# Reading a binder interface on a YopX domain protein

An arginine stood out from one helix of the target, surrounded by acidic side chains from the binder. It belonged to a YopX protein domain-containing protein from Bacillaceae, and the binder was a helical miniprotein of 86 residues. Every statement about binding here rests on an assessment of predicted structures, so poses and outcomes alike were computed, not measured.

The target: MTNYWAMKTFKDWAEEFITRKEIGLDEEGVDADYLGYDKSSLPLDNTRILRRFDQFCKWASVGDYVLVGTGQTTKFNAKLVGVITGDYHFDASRQSYRHIRKIEVLKVYDEPVEIEKWGQIQRIELVGHQDFIETLIEC

The starting binder: SEEVVETFARDLREAYDFAKRVSKKEARANARRLERRLLRRFPGLTELQRMVVENIFDDLYDFIGEFTEESLEDGRRFVREAILGQ

The predicted pose of the binder on its target:
């Protein structure tokens, strides 16, 4: 079953995603391959951060779609649409984000397109298939 | 009520202003502390109302360097809508 994801990120990371054909996350304290951690050993007191990594590293599968945007609080400005093509991996050498999934970039928004209904989207969030498709058509 | 909205706005502002004076790590810890304090003070919030508050503090936590005065005002507006239907 194909899943559909919304992802919110920094402006400079979104440009790097486009350039490198990937998506990524980072978090202090998650300094190695996430799949190798015992969750109880992670120095994270925010369970929403742990869920974010579960979503990115485990629950998102190759073939899933992602719409990446930027903005805070009430804004989601679409930057790219992609399909996940690679398994999760950790790259300690990266200066920006170190937790990575390769993607095929399907569309790049050269000018911001605000998706008002997605202003409250979390850092990464599973969205409904119909919501995702309707959102793409409206952009 | 109105007290929830005003307390939220004050706490979010406090977190934002503090973030300008301290390390990213300290700013994140403080934002998390203020969020928990706010939610404990108002345990009667519905699940949807609580989620709106949590989402805005998560944005501050994640995007401290990109958070702006506009972000504070937008956050206040969203919480007012969720709490008061305005």
């Amino acid at each position: 079953m194909t899943n559909y994801w919304a992802m919110k990120t920094f402006k400079d990371w979104a440009e790097e995603f486009i350039t490198r054909k990937e998506i990524g996350l980072d978090e202090e304290g998650v300094d190695a391959d996430y799949l190798g951690y015992d969750k109880s050993s992670l120095p994270l007191d925010n369970t929403r951060i742990l869920r974010r990594f579960d979503q990115f590293c485990k629950w998102a599968s190759v073939g899933d779609y992602v719409l990446v945007g930027t903005g805070q609080t009430t804004k989601f400005n679409a930057k790219l649409v992609g399909v996940i093509t690679g398994d999760y991996h950790f790259d300690a050498s990266r200066q920006s984000y170190r937790h990575i999934r390769k993607i095929e970039v399907l569309k790049v928004y050269d000018e911001p397109v605000e998706i008002e209904k997605w202003g409250q989207i979390q850092r990464i969030e599973l969205v409904g298939h119909q919501d995702f498709i309707e959102t793409l058509i409206e952009c | 009520s109105e007290e929830v909205v005003e307390t939220f706005a004050r706490d979010l502002r406090e977190a934002y202003d503090f973030a300008k004076r301290v390390s990213k790590k300290e700013a994140r810890a403080n934002a998390r502390r203020l969020e928990r304090r706010l939610l404990r003070r108002f345990p009667g919030l519905t699940e949807l109302q609580r989620m709106v508050v949590e989402n805005i503090f998560d944005d501050l936590y994640d995007f401290i360097g990109e958070f702006t005065e506009e972000s504070l005002e937008d956050g206040r507006r969203f919480v007012r809508e969720a709490i008061l239907g305005q």

That arginine was target R48. Along with R52, R123 and K8, it presented positive charge to the binder's third helix. The binder loop after that helix lay against target residues 8 to 11 and Q72, while the fourth helix reached target T74 and K75. Let us follow the substitutions in turn, comparing each variant with the baseline, the best design up to that point.

## 1. D62Y

With D62Y, the modelled interface deteriorated. The aspartate, on the binder's third helix, had formed salt bridges with target R52 and R123. Tyrosine offered those arginines bulk without a countercharge, which may explain why no reliable pose emerged.

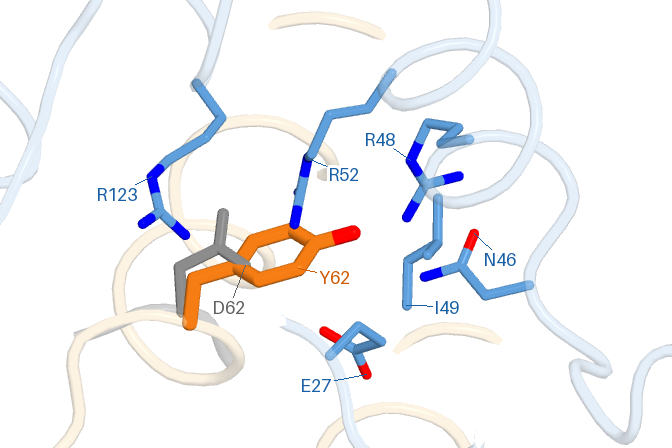
D62Y is laid onto the earlier pose near target R52 and R123, with the old side chain gray, the new one orange and target residues blue. Throughout, dashed lines are the polar contacts of just the one model drawn; only those that persist from model to model count as bonds in the text.

## 2. F67A

The F67A variant was predicted to bind far worse. From the binder's loop, the phenylalanine had rested against target Q72 and T73. Even polar residues offer surface for a ring to cover, and a methyl group probably covered too little.

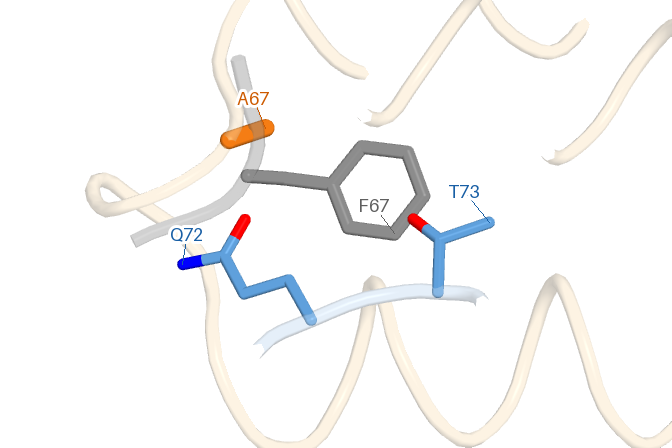
F67A is shown beside target Q72 and T73.

## 3. F67H

Would another ring do? F67H also had a strongly negative predicted effect. Histidine is flat but smaller and more polar than phenylalanine, so the contact with target Q72 and T73 seemed to need more than a ring shape.

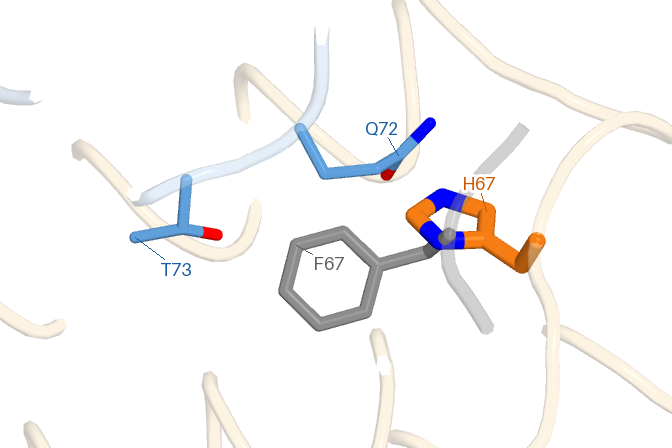
F67H appears with target Q72 and T73.

## 4. N55D

Predicted binding was much weaker with N55D. This third-helix asparagine had hydrogen-bonded to target Q120, including its backbone, and to Q122. Aspartate has nearly the same shape, but its charge and lack of a hydrogen-bond donor plausibly disrupted that network.

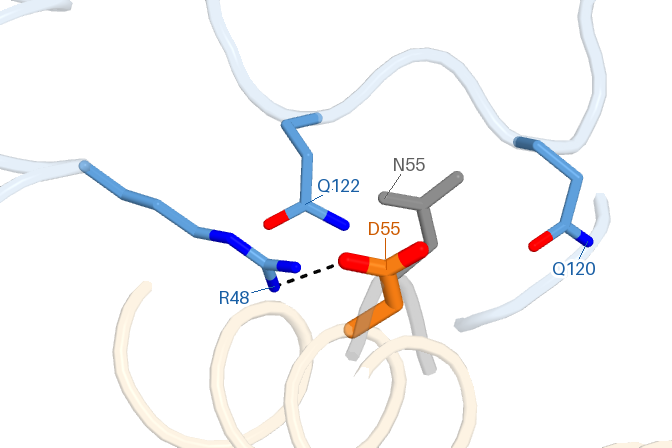
N55D is drawn with target R48, Q120 and Q122.

## 5. F63Y

F63Y added only a hydroxyl, yet the modelled interface deteriorated sharply. This loop phenylalanine had nestled among target K8, T9, F10, Q72 and R123. The variant could not be placed reliably, suggesting that the pocket lacked room or a partner for the hydroxyl.

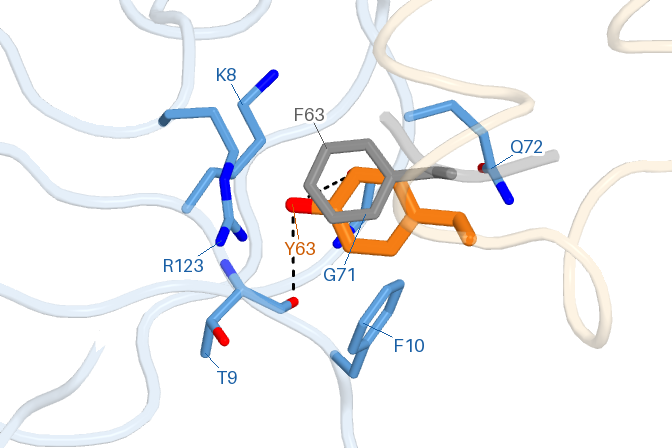
F63Y is shown among target K8, T9, F10, Q72 and R123.

## 6. E70T

The predicted effect of E70T was large and negative. The glutamate, on the binder's fourth helix, had paired with target K75. Threonine, short and neutral, could not supply that salt bridge, and its branching may also have suited the helix poorly.

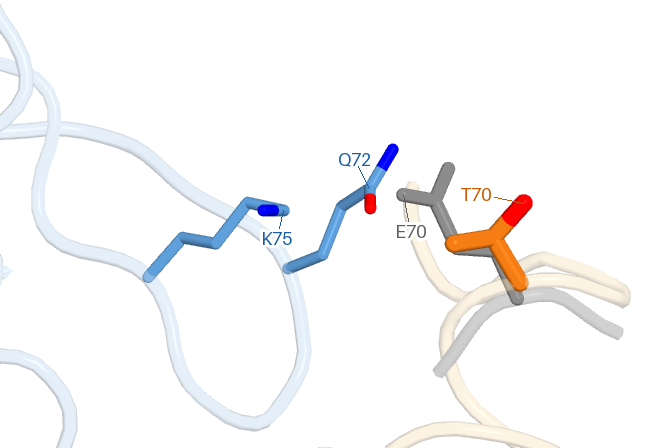
E70T appears near target Q72 and K75.

## 7. N55R

The N55R variant was predicted to bind better and became the baseline. Arginine kept the hydrogen bond to the backbone of target Q120, lay along Q120 and Q122, and added a salt bridge to E125. Its length and charge probably brought that acid within reach. Binder D62 also gained packing against target R123.

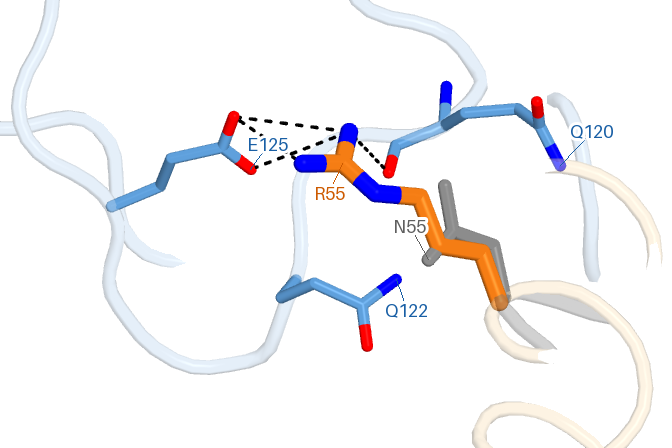
N55R is drawn with target Q120, Q122 and E125.

## 8. Y61K

Y61K made predicted binding far weaker. In the baseline, this third-helix tyrosine had leaned on target I49. The lysine variant had no dependable pose, but a positive charge so near target R48 was a plausible cause.

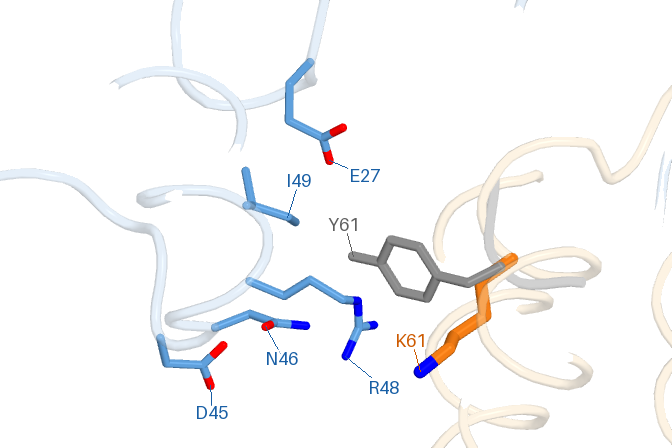
Y61K is shown near target E27, R48 and I49.

## 9. E35F

With E35F, on the binder's second helix, the modelled interface deteriorated greatly. The glutamate had formed a salt bridge with target R48. Either the missing charge or the bulky ring could have been responsible, and without a trustworthy pose the two could not be separated.

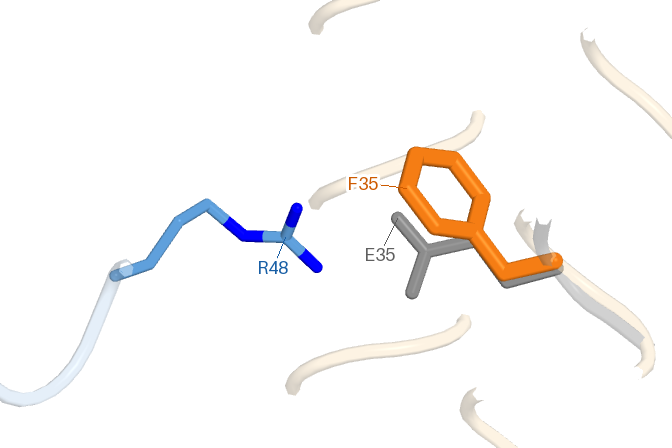
E35F is overlaid on the earlier pose beside target R48.

## 10. R55F

R55F had a negative predicted effect. The ring lay against target T73, Q120 and Q122, but gave up the arginine's backbone hydrogen bond and its bridge to target E125. Elsewhere, binder D62 replaced E35 as a partner of target R48, and binder D59 lost its bridge to target K8. Packing apparently could not make up for the polar contacts.

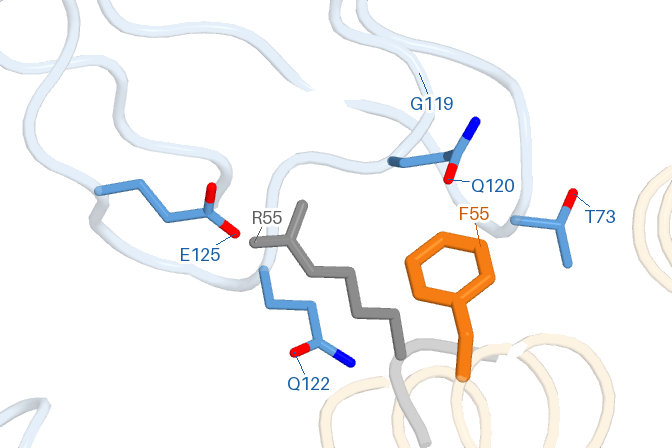
R55F appears among target T73, Q120, Q122 and E125.

## 11. Y61E

Predicted binding grew stronger with Y61E, which joined N55R in the baseline. The position traded packing against target I49 for a salt bridge with R48. Binder D62 also gained a bridge to R48, while binder E35 lost its own and binder R28 came close to the like-charged target R52.

Recall that lysine had removed the same ring with the opposite outcome, so charge seemed to decide this position. The loss of the E35 bridge also hinted that E35F had cost more than that contact alone.

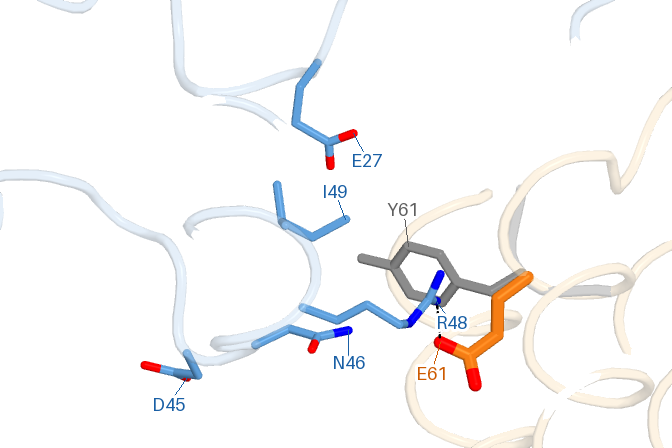
Y61E is drawn near target E27, R48 and I49.

## 12. D62E

The D62E variant was predicted to bind much worse. Aspartate had bridged target R48 and R52 while touching R123. Glutamate bridged R52 and R123 instead and approached the acidic target E27. The extra methylene seemingly carried the charge away from R48 and into repulsion.

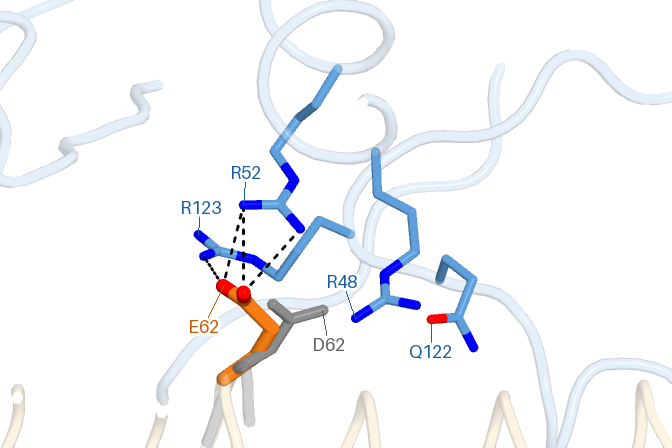
D62E is shown with target R48, R52 and R123.

## 13. S71D

With S71D, the modelled interface improved, and the substitution was carried forward. The fourth-helix serine had only grazed target Q72 and T73, whereas aspartate settled against Q72. A backbone hydrogen bond between binder V52 and target Q120 disappeared. The closer fit may have helped, as may the nearby charge of target K75, although D71 formed no salt bridge.

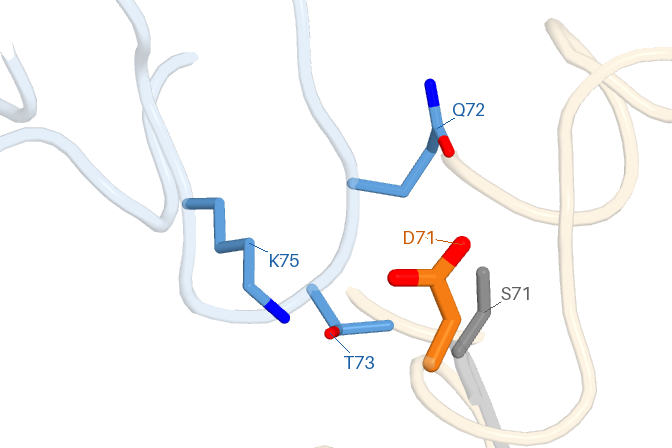
S71D appears beside target Q72, T73 and K75.

## 14. A82E

A82E left predicted binding far weaker. This fourth-helix alanine had made no lasting contact with the target, so contacts did not explain the result. A larger, charged side chain may have disturbed the binder's own fold.

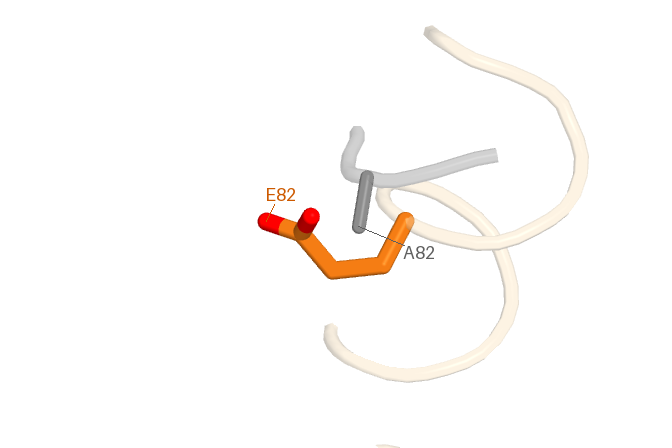
A82E is shown with no target residue close enough to draw.

## 15. L60F

For L60F, the predicted effect was negative. Neither side chain at this third-helix position steadily touched the target. Even so, binder D59, E66 and F67 lost packing against target Q72, K11 and T73, respectively, while binder V52 regained its hydrogen bond. The larger ring perhaps shifted the binding face from within.

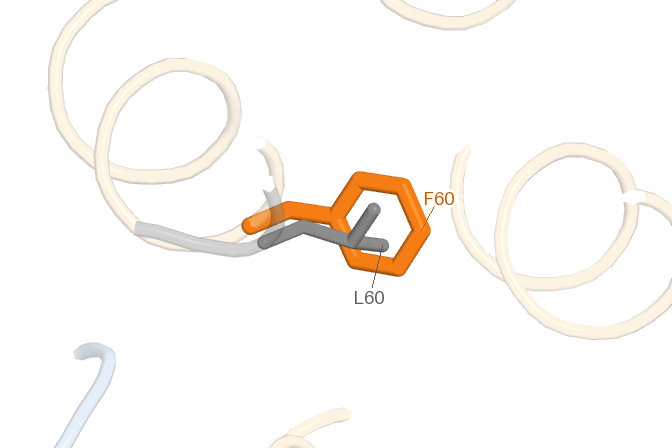
L60F appears without target residues, none being near enough to draw.

## 16. F63S

The modelled interface deteriorated severely with F63S, and no convincing pose remained. Serine presumably left the pocket around target F10 and R123 unfilled. Together with the tyrosine variant, this suggested a close match to phenylalanine in both size and polarity.

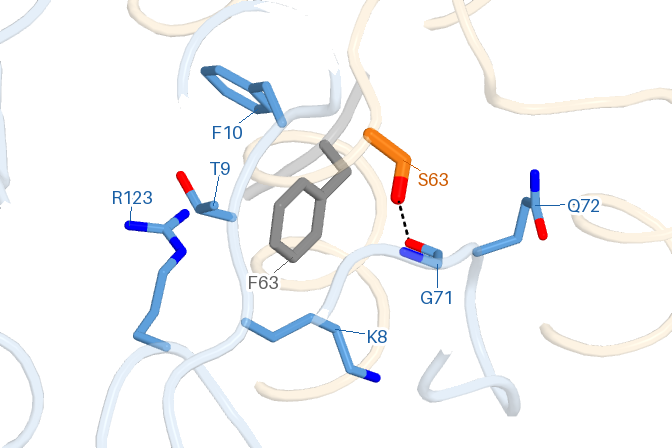
F63S is drawn among target K8, T9, F10, Q72 and R123.

## 17. F67R

F67R was predicted to bind far worse. Arginine had ample size to cover target Q72 and T73, but it was flexible and charged. Like alanine and histidine, it apparently could not replace a broad nonpolar face.

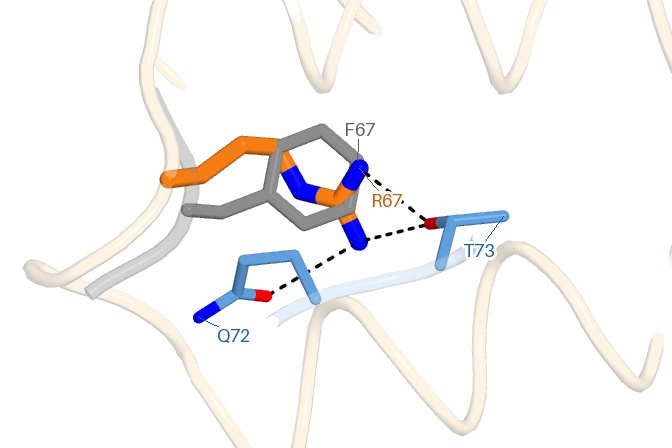
F67R is shown beside target Q72 and T73.

## What this target wants from a binder

The best design carried N55R, Y61E and S71D. It was predicted to bind far better than the starting binder, and its interface was modelled with confidence.

Its sequence: SEEVVETFARDLREAYDFAKRVSKKEARANARRLERRLLRRFPGLTELQRMVVERIFDDLEDFIGEFTEEDLEDGRRFVREAILGQ

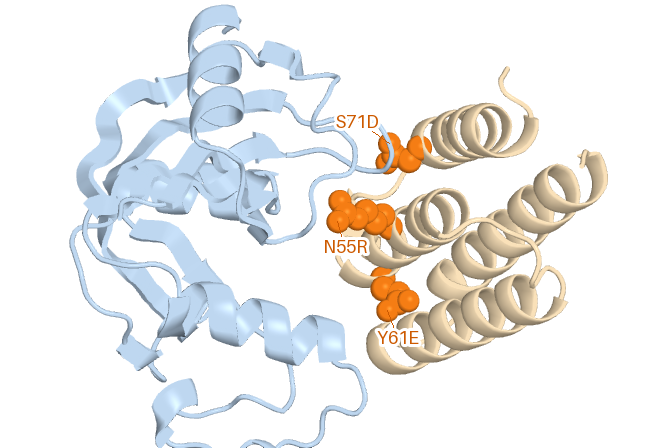
The whole final complex shows the target in pale blue and the binder in pale orange, with side chains that differ from the start as orange spheres.

The predictions favored an acidic third helix, with binder D58, E61 and D62 facing target R48, D62 also meeting R52, and D59 pairing with target K8. At position 62, the short reach of aspartate seemed to matter alongside its charge. Position 55 favored arginine, which could both bond to the backbone of target Q120 and reach E125.

In the binder's loop, the predictions favored phenylalanine at 63 for the pocket by target F10, and at 67 to cover target Q72 and T73. On the fourth helix, the favored design set E70 and D74 against target K75, and D71 against Q72. Binder D58, D59 and D74 were never varied, so their roles rested on modelled contacts alone.

The predictions argued against replacing either loop phenylalanine, putting an acid at 55 or a positive charge at 61, and removing the acids at 35, 62 or 70. They also disfavored the larger side chains tried at 60 and 82, although neither position had steadily touched the target.